# A nanobody against a PIN domain-containing protein from a Micrarchaeota archaeon

The starting design is a 120-residue nanobody (VHH) set against helices, strands and loops of a PIN domain-containing protein from a Micrarchaeota archaeon. All structures and binding outcomes described here are computed rather than measured.

Target, possibly a single domain of the protein: MKENYVLCDASSLISLTGACLDSVIDFFHDKFRVKFVVPQSVEYEAVARPLSLKTKIYCFSALRIQNLINKRAIEVVPESKDEKTKELMKQGNHIYHAAGKSLKLIQKGETEMLILSRELNIPSLLMDERTTRFLIESPITLKKHLEDEFHTHIMVNKKSLMSFSNRVKGMNVIRSTELVYTAYEEGFFSKFGSKESEAAEAALYRLKYAGCAVSFNELKEYSKMMK

Starting nanobody: EVQLAESGGGLVEPGGSLRLSCAASGRIEDFSRVGWGRQAPGKQRELVATIRRDGKINYVDSVKGRFTISRDNAKNTVYLQMNSLKPEDTAVYYCNARAWRLGEGLFDSWGQGTQVTVSS

Backbone model:
């Protein structure tokens, strides 16, 4: 029996568990036989480090993620080698230039995810970071977004873009809001009966207040199709 | 991989009706959700009507009461009945199907589109 794998970053798991939506992970694991996978670096960032710091406010998500690991809904895998990560990160951070200076748009964590996606043949990524998603799926849209944000023309290094795009071809990014919305479409909230749509909408709003970088306009778009 | 082919678009006068059809190359009940989206000139594509595997139907407010989505699982076909059409409904209409696919994650497929033009 083949597993359906999803490679997860720290921020998406922190948002889901902070919103008390860790049962969405269980839902996909149980109903669709999805194996959620994190590298050791993500486990360290999301679980081990928060627990070792004794900062009580960060322990809530960390303990919930640990529980998902303990019951095997999340599997921890070895991180990639630093050299591959550094190479891809350099390529990604030399694509866009403002006023002759390269824009540093992708960090080590996101880059490691992309490397592992290729090495483990796991094309599905659970990742809330919007810039990396645009870079994978729509570099032209990212260029326009950057021009709007920085109020200047953004130069694109075509060689770096083509090299990076080849390395990420075939990957798809799923945001935590999209995972919850898909759970709604698959009946995750049906236990609320006539209040199913209200429960799903409330869950999406809790993601925002748990720290998910989702706008109120995006939430309104989800609400239109939940009535 | 499923292929979606739309038909039934055309030119219609305000207040008129059109029925769009979407033929799927696979079983439509295997998808979490099927539906219709539209893209007006200069605007982003938006979903307007959906039907879930369990039969729950949703519409956006702008078409509620005027549009009716339905499906025929035996024919692997999704329909959109559009009544009381307005010039604002002018767009390319796309069939959509979403599914969680083993080994690939979330799948979101769109057809080629069919033009609907409501004369002003």
């Amino acid at each position: 029996m083949k597993e359906n794998y999803v490679l997860c970053d720290a921020s998406s798991l922190i948002s889901l568990t902070g919103a008390c939506l860790d049962s969405v992970i269980d839902f996909f694991h149980d109903k669709f036989r999805v194996k959620f996978v994190v590298p050791q670096s993500v486990e360290y960032e999301a679980v081990a480090r928060p627990l070792s710091l004794k900062t009580k406010i960060y322990c809530f998500s960390a303990l919930r993620i640990q529980n998902l690991i303990n019951k095997r809904a999340i599997e921890v895998v070895p991180e990639s080698k630093d050299e591959k990560t550094k190479e891809l990160m350099k390529q990604g951070n030399h694509i866009y230039h403002a006023a002759g200076k390269s824009l540093k748009l992708i960090q080590k964590g996101e880059t490691e995810m992309l490397i592992l996606s290729r090495e483990l043949n796991i094309p599905s990524l659970l990742m809330d970071e919007r810039t990396t998603r645009f870079l994978i799926e729509s570099p032209i849209t990212l260029k326009k977004h950057l021009e709007d944000e920085f109020h200047t023309h953004i130069m694109v290094n075509k060689k770096s873009l083509m090299s990076f795009s080849n390395r990420v071809k075939g990957m798809n990014v799923i945001r935590s809001t999209e995972l919850v919305y898909t759970a709604y479409e698959e009946g995750f909230f049906s236990k609320f009966g006539s209040k199913e749509s209200e429960a799903a909408e409330a869950a999406l709003y809790r993601l925002k207040y748990a720290g998910c970088a989702v706008s109120f306009n995006e939430l309104k778009e989800y609400s239109k199709m939940m009535k | 991989e499923v292929q979606l082919a739309e038909s039934g678009g055309g030119l219609v006068e305000p207040g008129g009706s059109l029925r769009l059809s979407c033929a799927a190359s696979g079983r439509i009940e295997d998808f979490s959700r099927v539906g219709w989206g539209r893209q007006a000139p200069g605007k982003q594509r938006e979903l307007v009507a959906t039907i879930r595997r369990d039969g729950k139907i949703n519409y956006v407010d702008s078409v509620k009461g005027r549009f009716t989505i339905s499906r025929d699982n035996a024919k692997n076909t999704v329909y959109l009945q559009m009544n009381s059409l307005k010039p604002e409904d002018t767009a390319v209409y796309y069939c959509n199907a979403r599914a969680w696919r083993l080994g690939e994650g979330l799948f979101d497929s769109w057809g080629q589109g069919t033009q609907v033009t409501v004369s002003s």

Residues are numbered sequentially along each chain, without an antibody numbering scheme.

One part of the interface is polar. The binder's Arg33 and Arg98 form salt bridges with target Glu185, its Arg52 and Lys56 pair with target Glu196, and its Ser32 and Arg53 engage target Glu186. The binder's Leu47, Thr50 and Asn58 gather around target Met225.

CDR3 supplies a more hydrophobic part. Its Trp100 lies among target Val6, Phe28, Phe32, Val34, Ile174 and Leu179, while the loop's backbone hydrogen-bonds to target Asn4, Ser124 and Asn172.

## G103A

Gly103 in CDR3 hydrogen-bonds through its backbone to target Asn4, and G103A gives it a methyl group. Predicted binding is far weaker than for the starting design, which is retained.

The variant cannot be placed reliably on the target. The loop may need a backbone conformation that favors glycine, or there may be no room for a side chain.

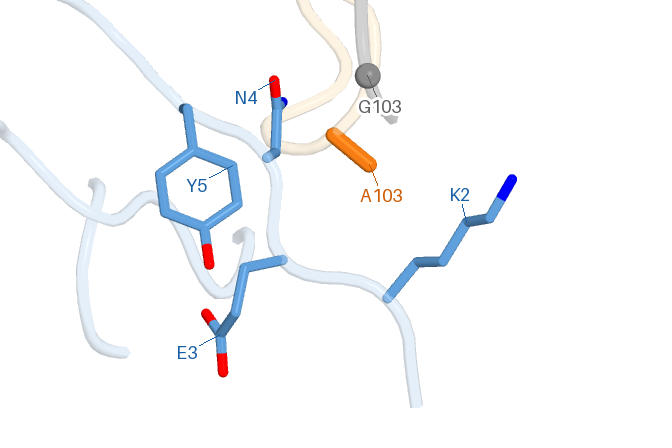
G103A laid onto the earlier pose, with the old residue in gray, the new one in orange and target Lys2, Glu3, Asn4 and Tyr5 in blue. Only one of the repeated predictions is pictured each time, with dashes for its possible hydrogen bonds; a bond that most other predictions lack is treated as absent in the text.

## L102W

The binder's Leu102 rests against target Asn4. With the larger tryptophan of L102W, the modelled interface deteriorates, and the replacement is dropped.

Trp102 reaches target Val6, Val34 and Ile174, and the pose shifts. The binder's Leu47 and Thr50 leave target Met225, and its Ser32 switches from target Glu186 to Glu185. The new ring plausibly competes for the patch used by the binder's own Trp100.

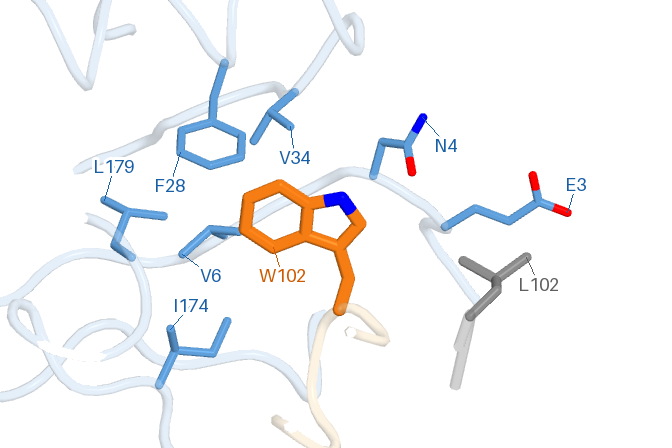
L102W, with the old binder laid onto the new pose, near target Asn4, Val6, Val34 and Ile174.

## T50G

T50G removes a CDR2 side chain that touches target Met225. The variant is predicted to bind much more tightly and becomes the best design so far.

Gly50 has no lasting contact with the target. However, the binder's Asn58 moves its hydrogen bond from the backbone of target Met225 to that of Lys227, and the backbone of binder Leu106 gains one to target Asn172. Removing the branched threonine may let the surrounding surfaces settle together more comfortably.

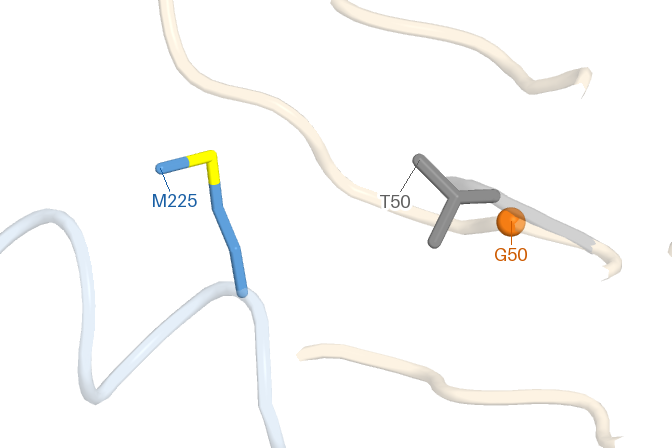
T50G beside target Met225.

## G105T and L106I

In CDR3, Gly105 grazes target Ser124, while Leu106 lies against target Ile174 and Thr182 and bonds through its backbone to Asn172. When G105T and L106I are made together, predicted binding is much weaker, so neither is adopted from this variant.

Thr105 meets target Ser124 and Asn172, and Ile106 meets target Ile174, Leu179 and Thr182. Backbone hydrogen bonds are lost between binder position 106 and target Asn172, and between binder Glu104 and target Ser124. Adjacent β-branched residues may distort the loop, though this variant cannot separate their effects.

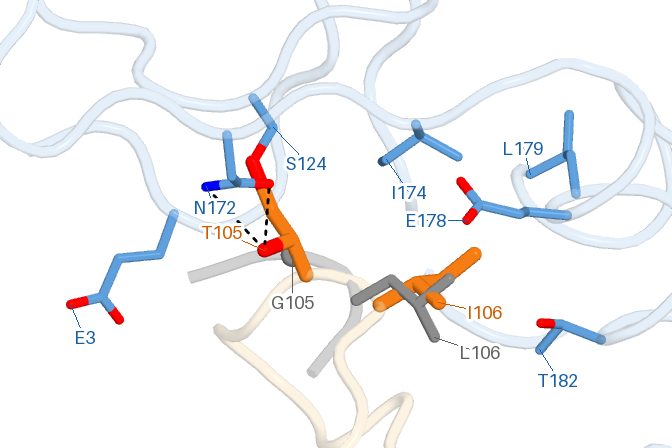
G105T and L106I among target Ser124, Asn172, Ile174, Leu179 and Thr182.

## E104R

E104R reverses the charge of the binder's Glu104, whose backbone hydrogen-bonds to target Ser124. This variant is predicted to bind more weakly and is set aside.

The Arg104 backbone bonds to target Asn172 instead, and binder Leu106 loses its own bond to that residue. New contacts form between binder Gly103 and target Glu3, and between binder Leu106 and target Glu178, but apparently do not compensate.

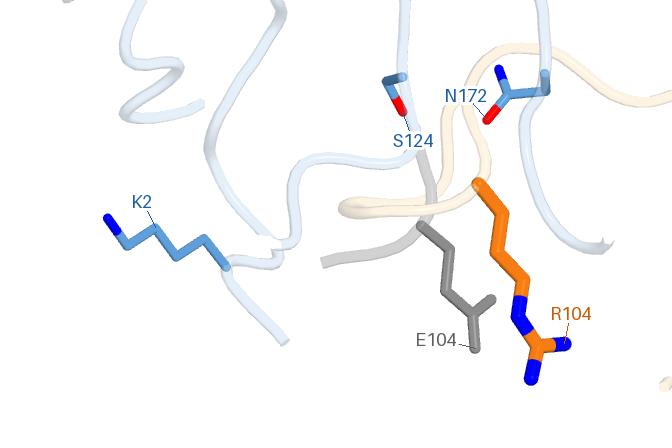
E104R near target Lys2, Ser124 and Asn172.

## Y59F

Tyr59 in CDR2 only brushes target Lys227. Removing its hydroxyl through Y59F leaves predicted binding about the same, and tyrosine stays.

Phe59 makes only glancing contact with target Lys224 and Lys227, which suggests a peripheral position where the hydroxyl contributes little.

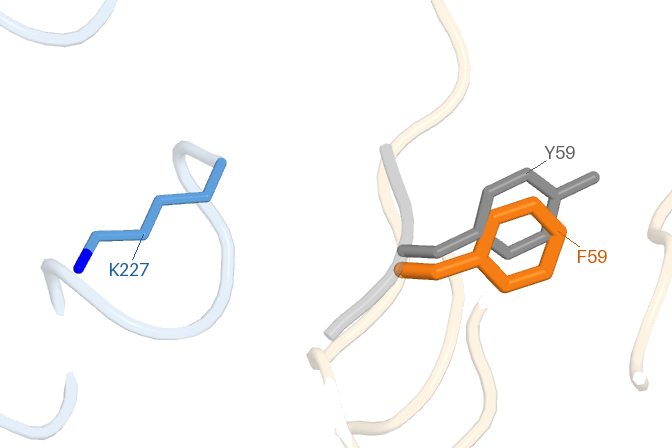
Y59F beside target Lys227.

## W100F

W100F puts a smaller ring in place of the binder's Trp100, which now touches target Asn4, Val6, Phe28, Val34, Ile174 and Leu179. The modelled interface deteriorates, so tryptophan is kept.

Phe100 still reaches target Asn4, Phe28 and Val34 but loses Val6, Ile174 and Leu179. This hydrophobic surface seems to need the breadth of an indole ring.

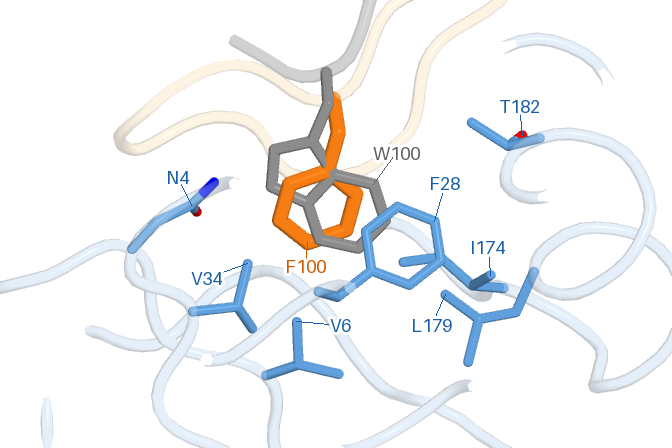
W100F among target Asn4, Val6, Phe28, Val34, Ile174 and Leu179.

## A99G

Ala99 in CDR3 makes no persistent contact with the target, and A99G removes its methyl group. Predicted binding is stronger, and the replacement joins T50G in the best design so far.

Gly99 has no stable contact either. The only new encounter brings binder Arg53 near the like-charged target Lys31, so the contacts do not explain the gain. Extra backbone freedom between the binder's Arg98 and Trp100 is one possibility.

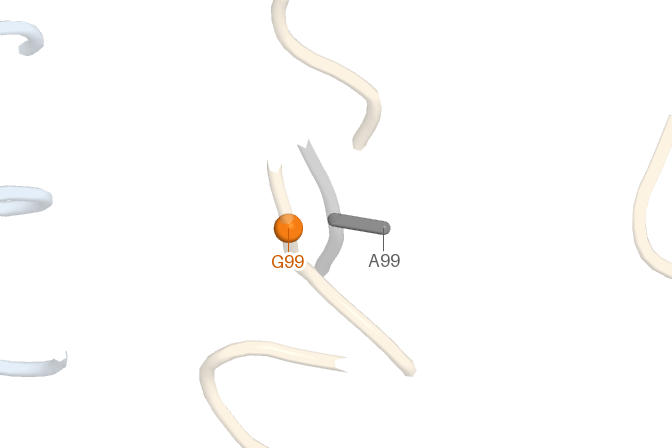
A99G, with no target residue close enough to be drawn.

## S32H

Ser32 in CDR1 sits against target Glu186 and hydrogen-bonds to it. S32H introduces an imidazole ring, and the variant is predicted to bind far more weakly. Serine remains.

No dependable pose emerges. A likely reading is that a small hydroxyl group fits beside the carboxylate where histidine would crowd it.

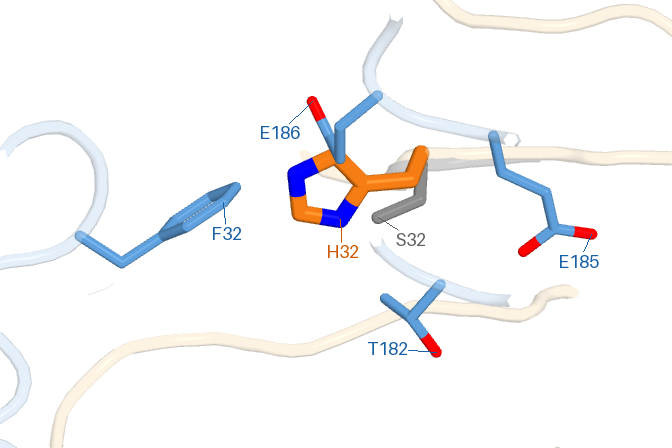
S32H laid onto the earlier pose, near target Phe32, Thr182, Glu185 and Glu186.

## R33M and L106N

R33M removes the CDR1 charge that pairs with target Glu185, while L106N puts a polar amide in place of the CDR3 leucine that touches target Ile174 and Thr182. The modelled interface deteriorates sharply, and both are discarded.

Met33 still touches target Glu185 but cannot form a salt bridge. Asn106 keeps contact with target Ile174 and the backbone bond to Asn172, yet loses Thr182, to which binder Arg98 also stops hydrogen-bonding. Lost charge pairing, poorer hydrophobic contact or both could be responsible.

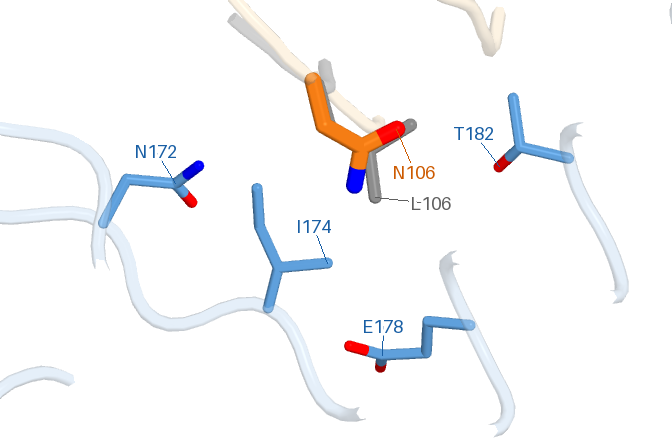
L106N near target Asn172, Ile174, Glu178 and Thr182.

## L102F

The binder's Leu102 now lies along target Glu3 and Asn4. L102F makes it aromatic, with essentially no change in predicted binding, and the best design so far stands.

Phe102 keeps those contacts and adds target Lys2. Unlike tryptophan, it stays by the target's N-terminal segment, where extra contact appears to be worth little.

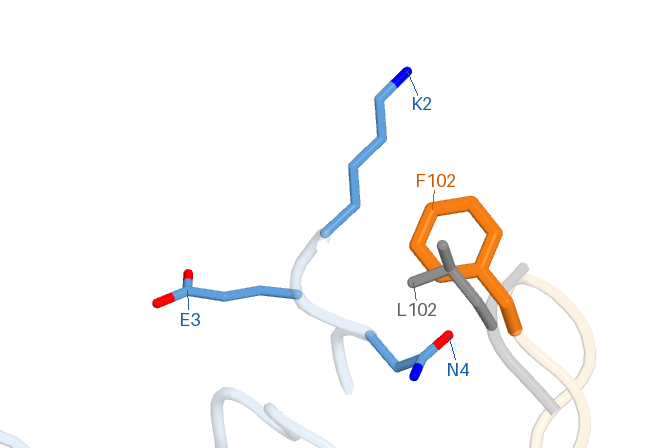
L102F alongside target Lys2, Glu3 and Asn4.

## R33K and L102Y

This variant combines R33K, at the binder's salt bridge to target Glu185, with L102Y, at its contact with target Glu3 and Asn4. The modelled interface holds roughly level, and neither replacement is carried forward.

Lys33 touches target Glu185 without the salt bridge and hydrogen-bonds to target Tyr181, while Tyr102 keeps leucine's partners. Both seem tolerated, although opposing effects could cancel.

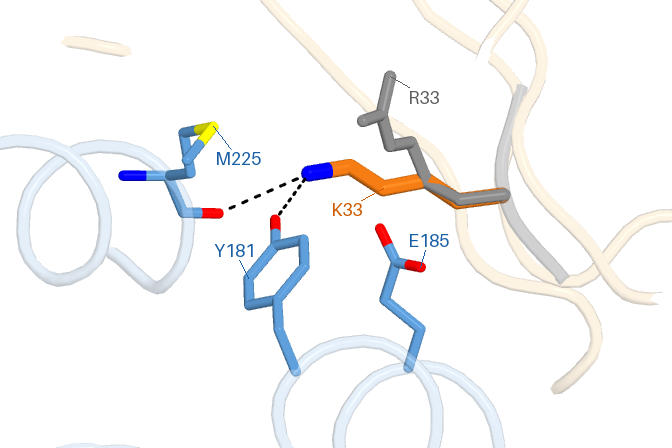
R33K near target Tyr181, Glu185 and Met225.

## S32N and K56S

S32N enlarges the binder serine that bonds to target Glu186. K56S shortens the CDR2 lysine that pairs with target Glu196 and hydrogen-bonds to Tyr184 and Ser197. Predicted binding is far weaker, and the pair is rejected.

The variant's placement is too uncertain for contacts to be assigned. Crowding at binder position 32 would agree with S32H, but losing the lysine's charge could matter as much.

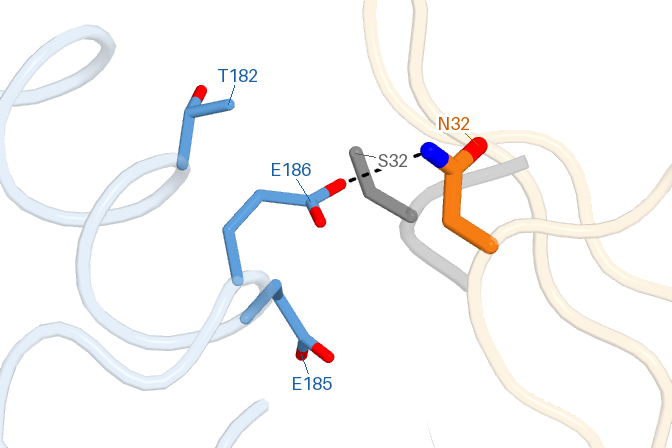
S32N near target Thr182, Glu185 and Glu186.

## L102P and L106I

L102P replaces the CDR3 leucine against target Glu3 and Asn4, and L106I replaces the one against target Ile174 and Thr182. The modelled interface improves, and both enter the best design so far, alongside T50G and A99G.

Pro102 keeps the same partners. Ile106 contacts target Ile174, Glu178 and Leu179 and gives up the backbone bond to Asn172, while the backbone of binder Gly103 gains hydrogen bonds to target Glu3 and Asn172. Proline may hold the loop in a suitable shape, but neither replacement can be credited alone. Isoleucine's presence here hints that threonine was the greater burden in the earlier G105T and L106I pair.

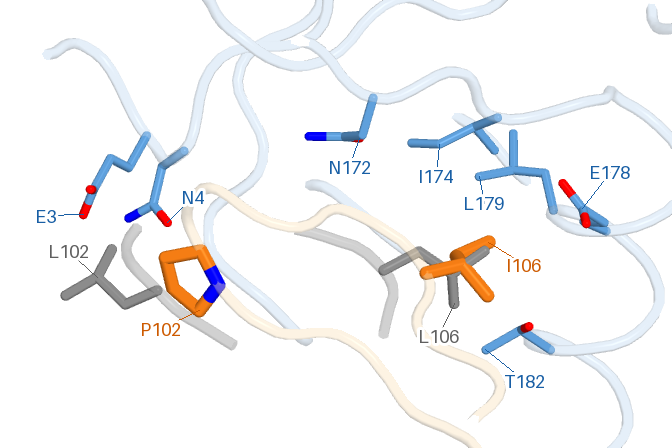
L102P and L106I with target Glu3, Asn4, Asn172, Ile174, Glu178 and Leu179.

## G105V

The binder's Gly105 now skims target Ser124, Asn172 and Ile174. Given a branched side chain by G105V, the nanobody is predicted to bind more weakly, so glycine is retained.

Val105 rests on target Ser124 and Ile174, while binder Arg53 loses its close packing with target Glu186. As may also happen with threonine, added bulk here possibly disturbs the fit elsewhere.

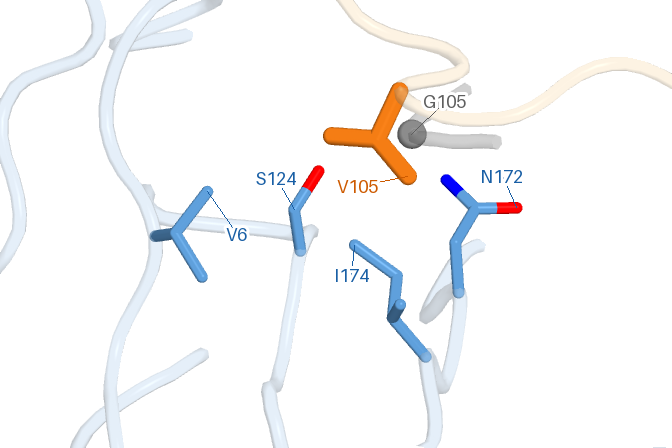
G105V near target Val6, Ser124, Asn172 and Ile174.

## R33K and Y59W

R33K again replaces the binder arginine paired with target Glu185, and Y59W enlarges a CDR2 residue in faint contact with target Lys224 and Met225. Predicted binding is about unchanged, and neither is kept.

Lys33 touches target Glu185 without a salt bridge, and Trp59 finds no consistent partner. Binder Asn58 gains packing with target Lys227, while the binder's Arg52, Arg53 and Lys56 lose contacts with target Tyr184, Glu186 and Ser197, respectively. These shifts may be minor or may offset one another.

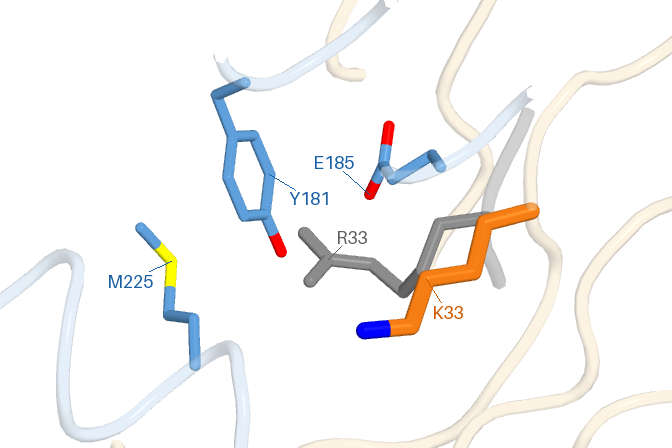
R33K with target Tyr181, Glu185 and Met225.

## The design with T50G, A99G, L102P and L106I

Best design overall: EVQLAESGGGLVEPGGSLRLSCAASGRIEDFSRVGWGRQAPGKQRELVAGIRRDGKINYVDSVKGRFTISRDNAKNTVYLQMNSLKPEDTAVYYCNARGWRPGEGIFDSWGQGTQVTVSS

With these four replacements, the nanobody is predicted to bind far more tightly than the starting design, and its interface is modelled with confidence.

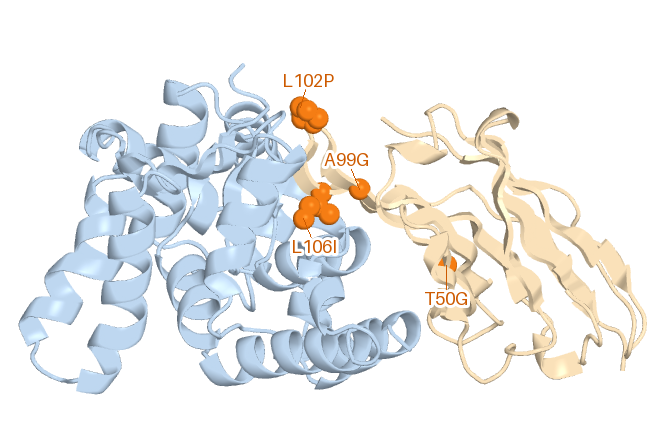
The whole final complex, with the target in pale blue, the binder in pale orange and the replacements T50G, A99G, L102P and L106I as orange spheres.

## What this target wants from a binder

The predictions favor a broad aromatic anchor, Trp100, on the target's hydrophobic patch around Val6, Phe28, Val34 and Ile174, supported by an aliphatic side chain at binder position 106. They also favor a design that meets target Glu185, Glu186 and Glu196 with positive charges, supplied by the binder's Arg33, Arg52, Arg53, Lys56 and Arg98, although none of these is varied alone. Lysine appears acceptable at position 33, and the small, hydrogen-bonding serine is preferred at 32.

Around these anchors, the predictions favor glycine at binder positions 50, 99, 103 and 105, glutamate over arginine at 104, and Pro102 together with Ile106. Position 59 appears indifferent among the aromatic residues tried.

They disfavor a smaller ring at binder position 100, tryptophan at 102, added bulk at 32, 103 or 105, and an uncharged residue at 33 combined with a polar one at 106. On this surface, predicted binding seems to gain more from letting the binder's backbone settle into place than from adding side-chain contact.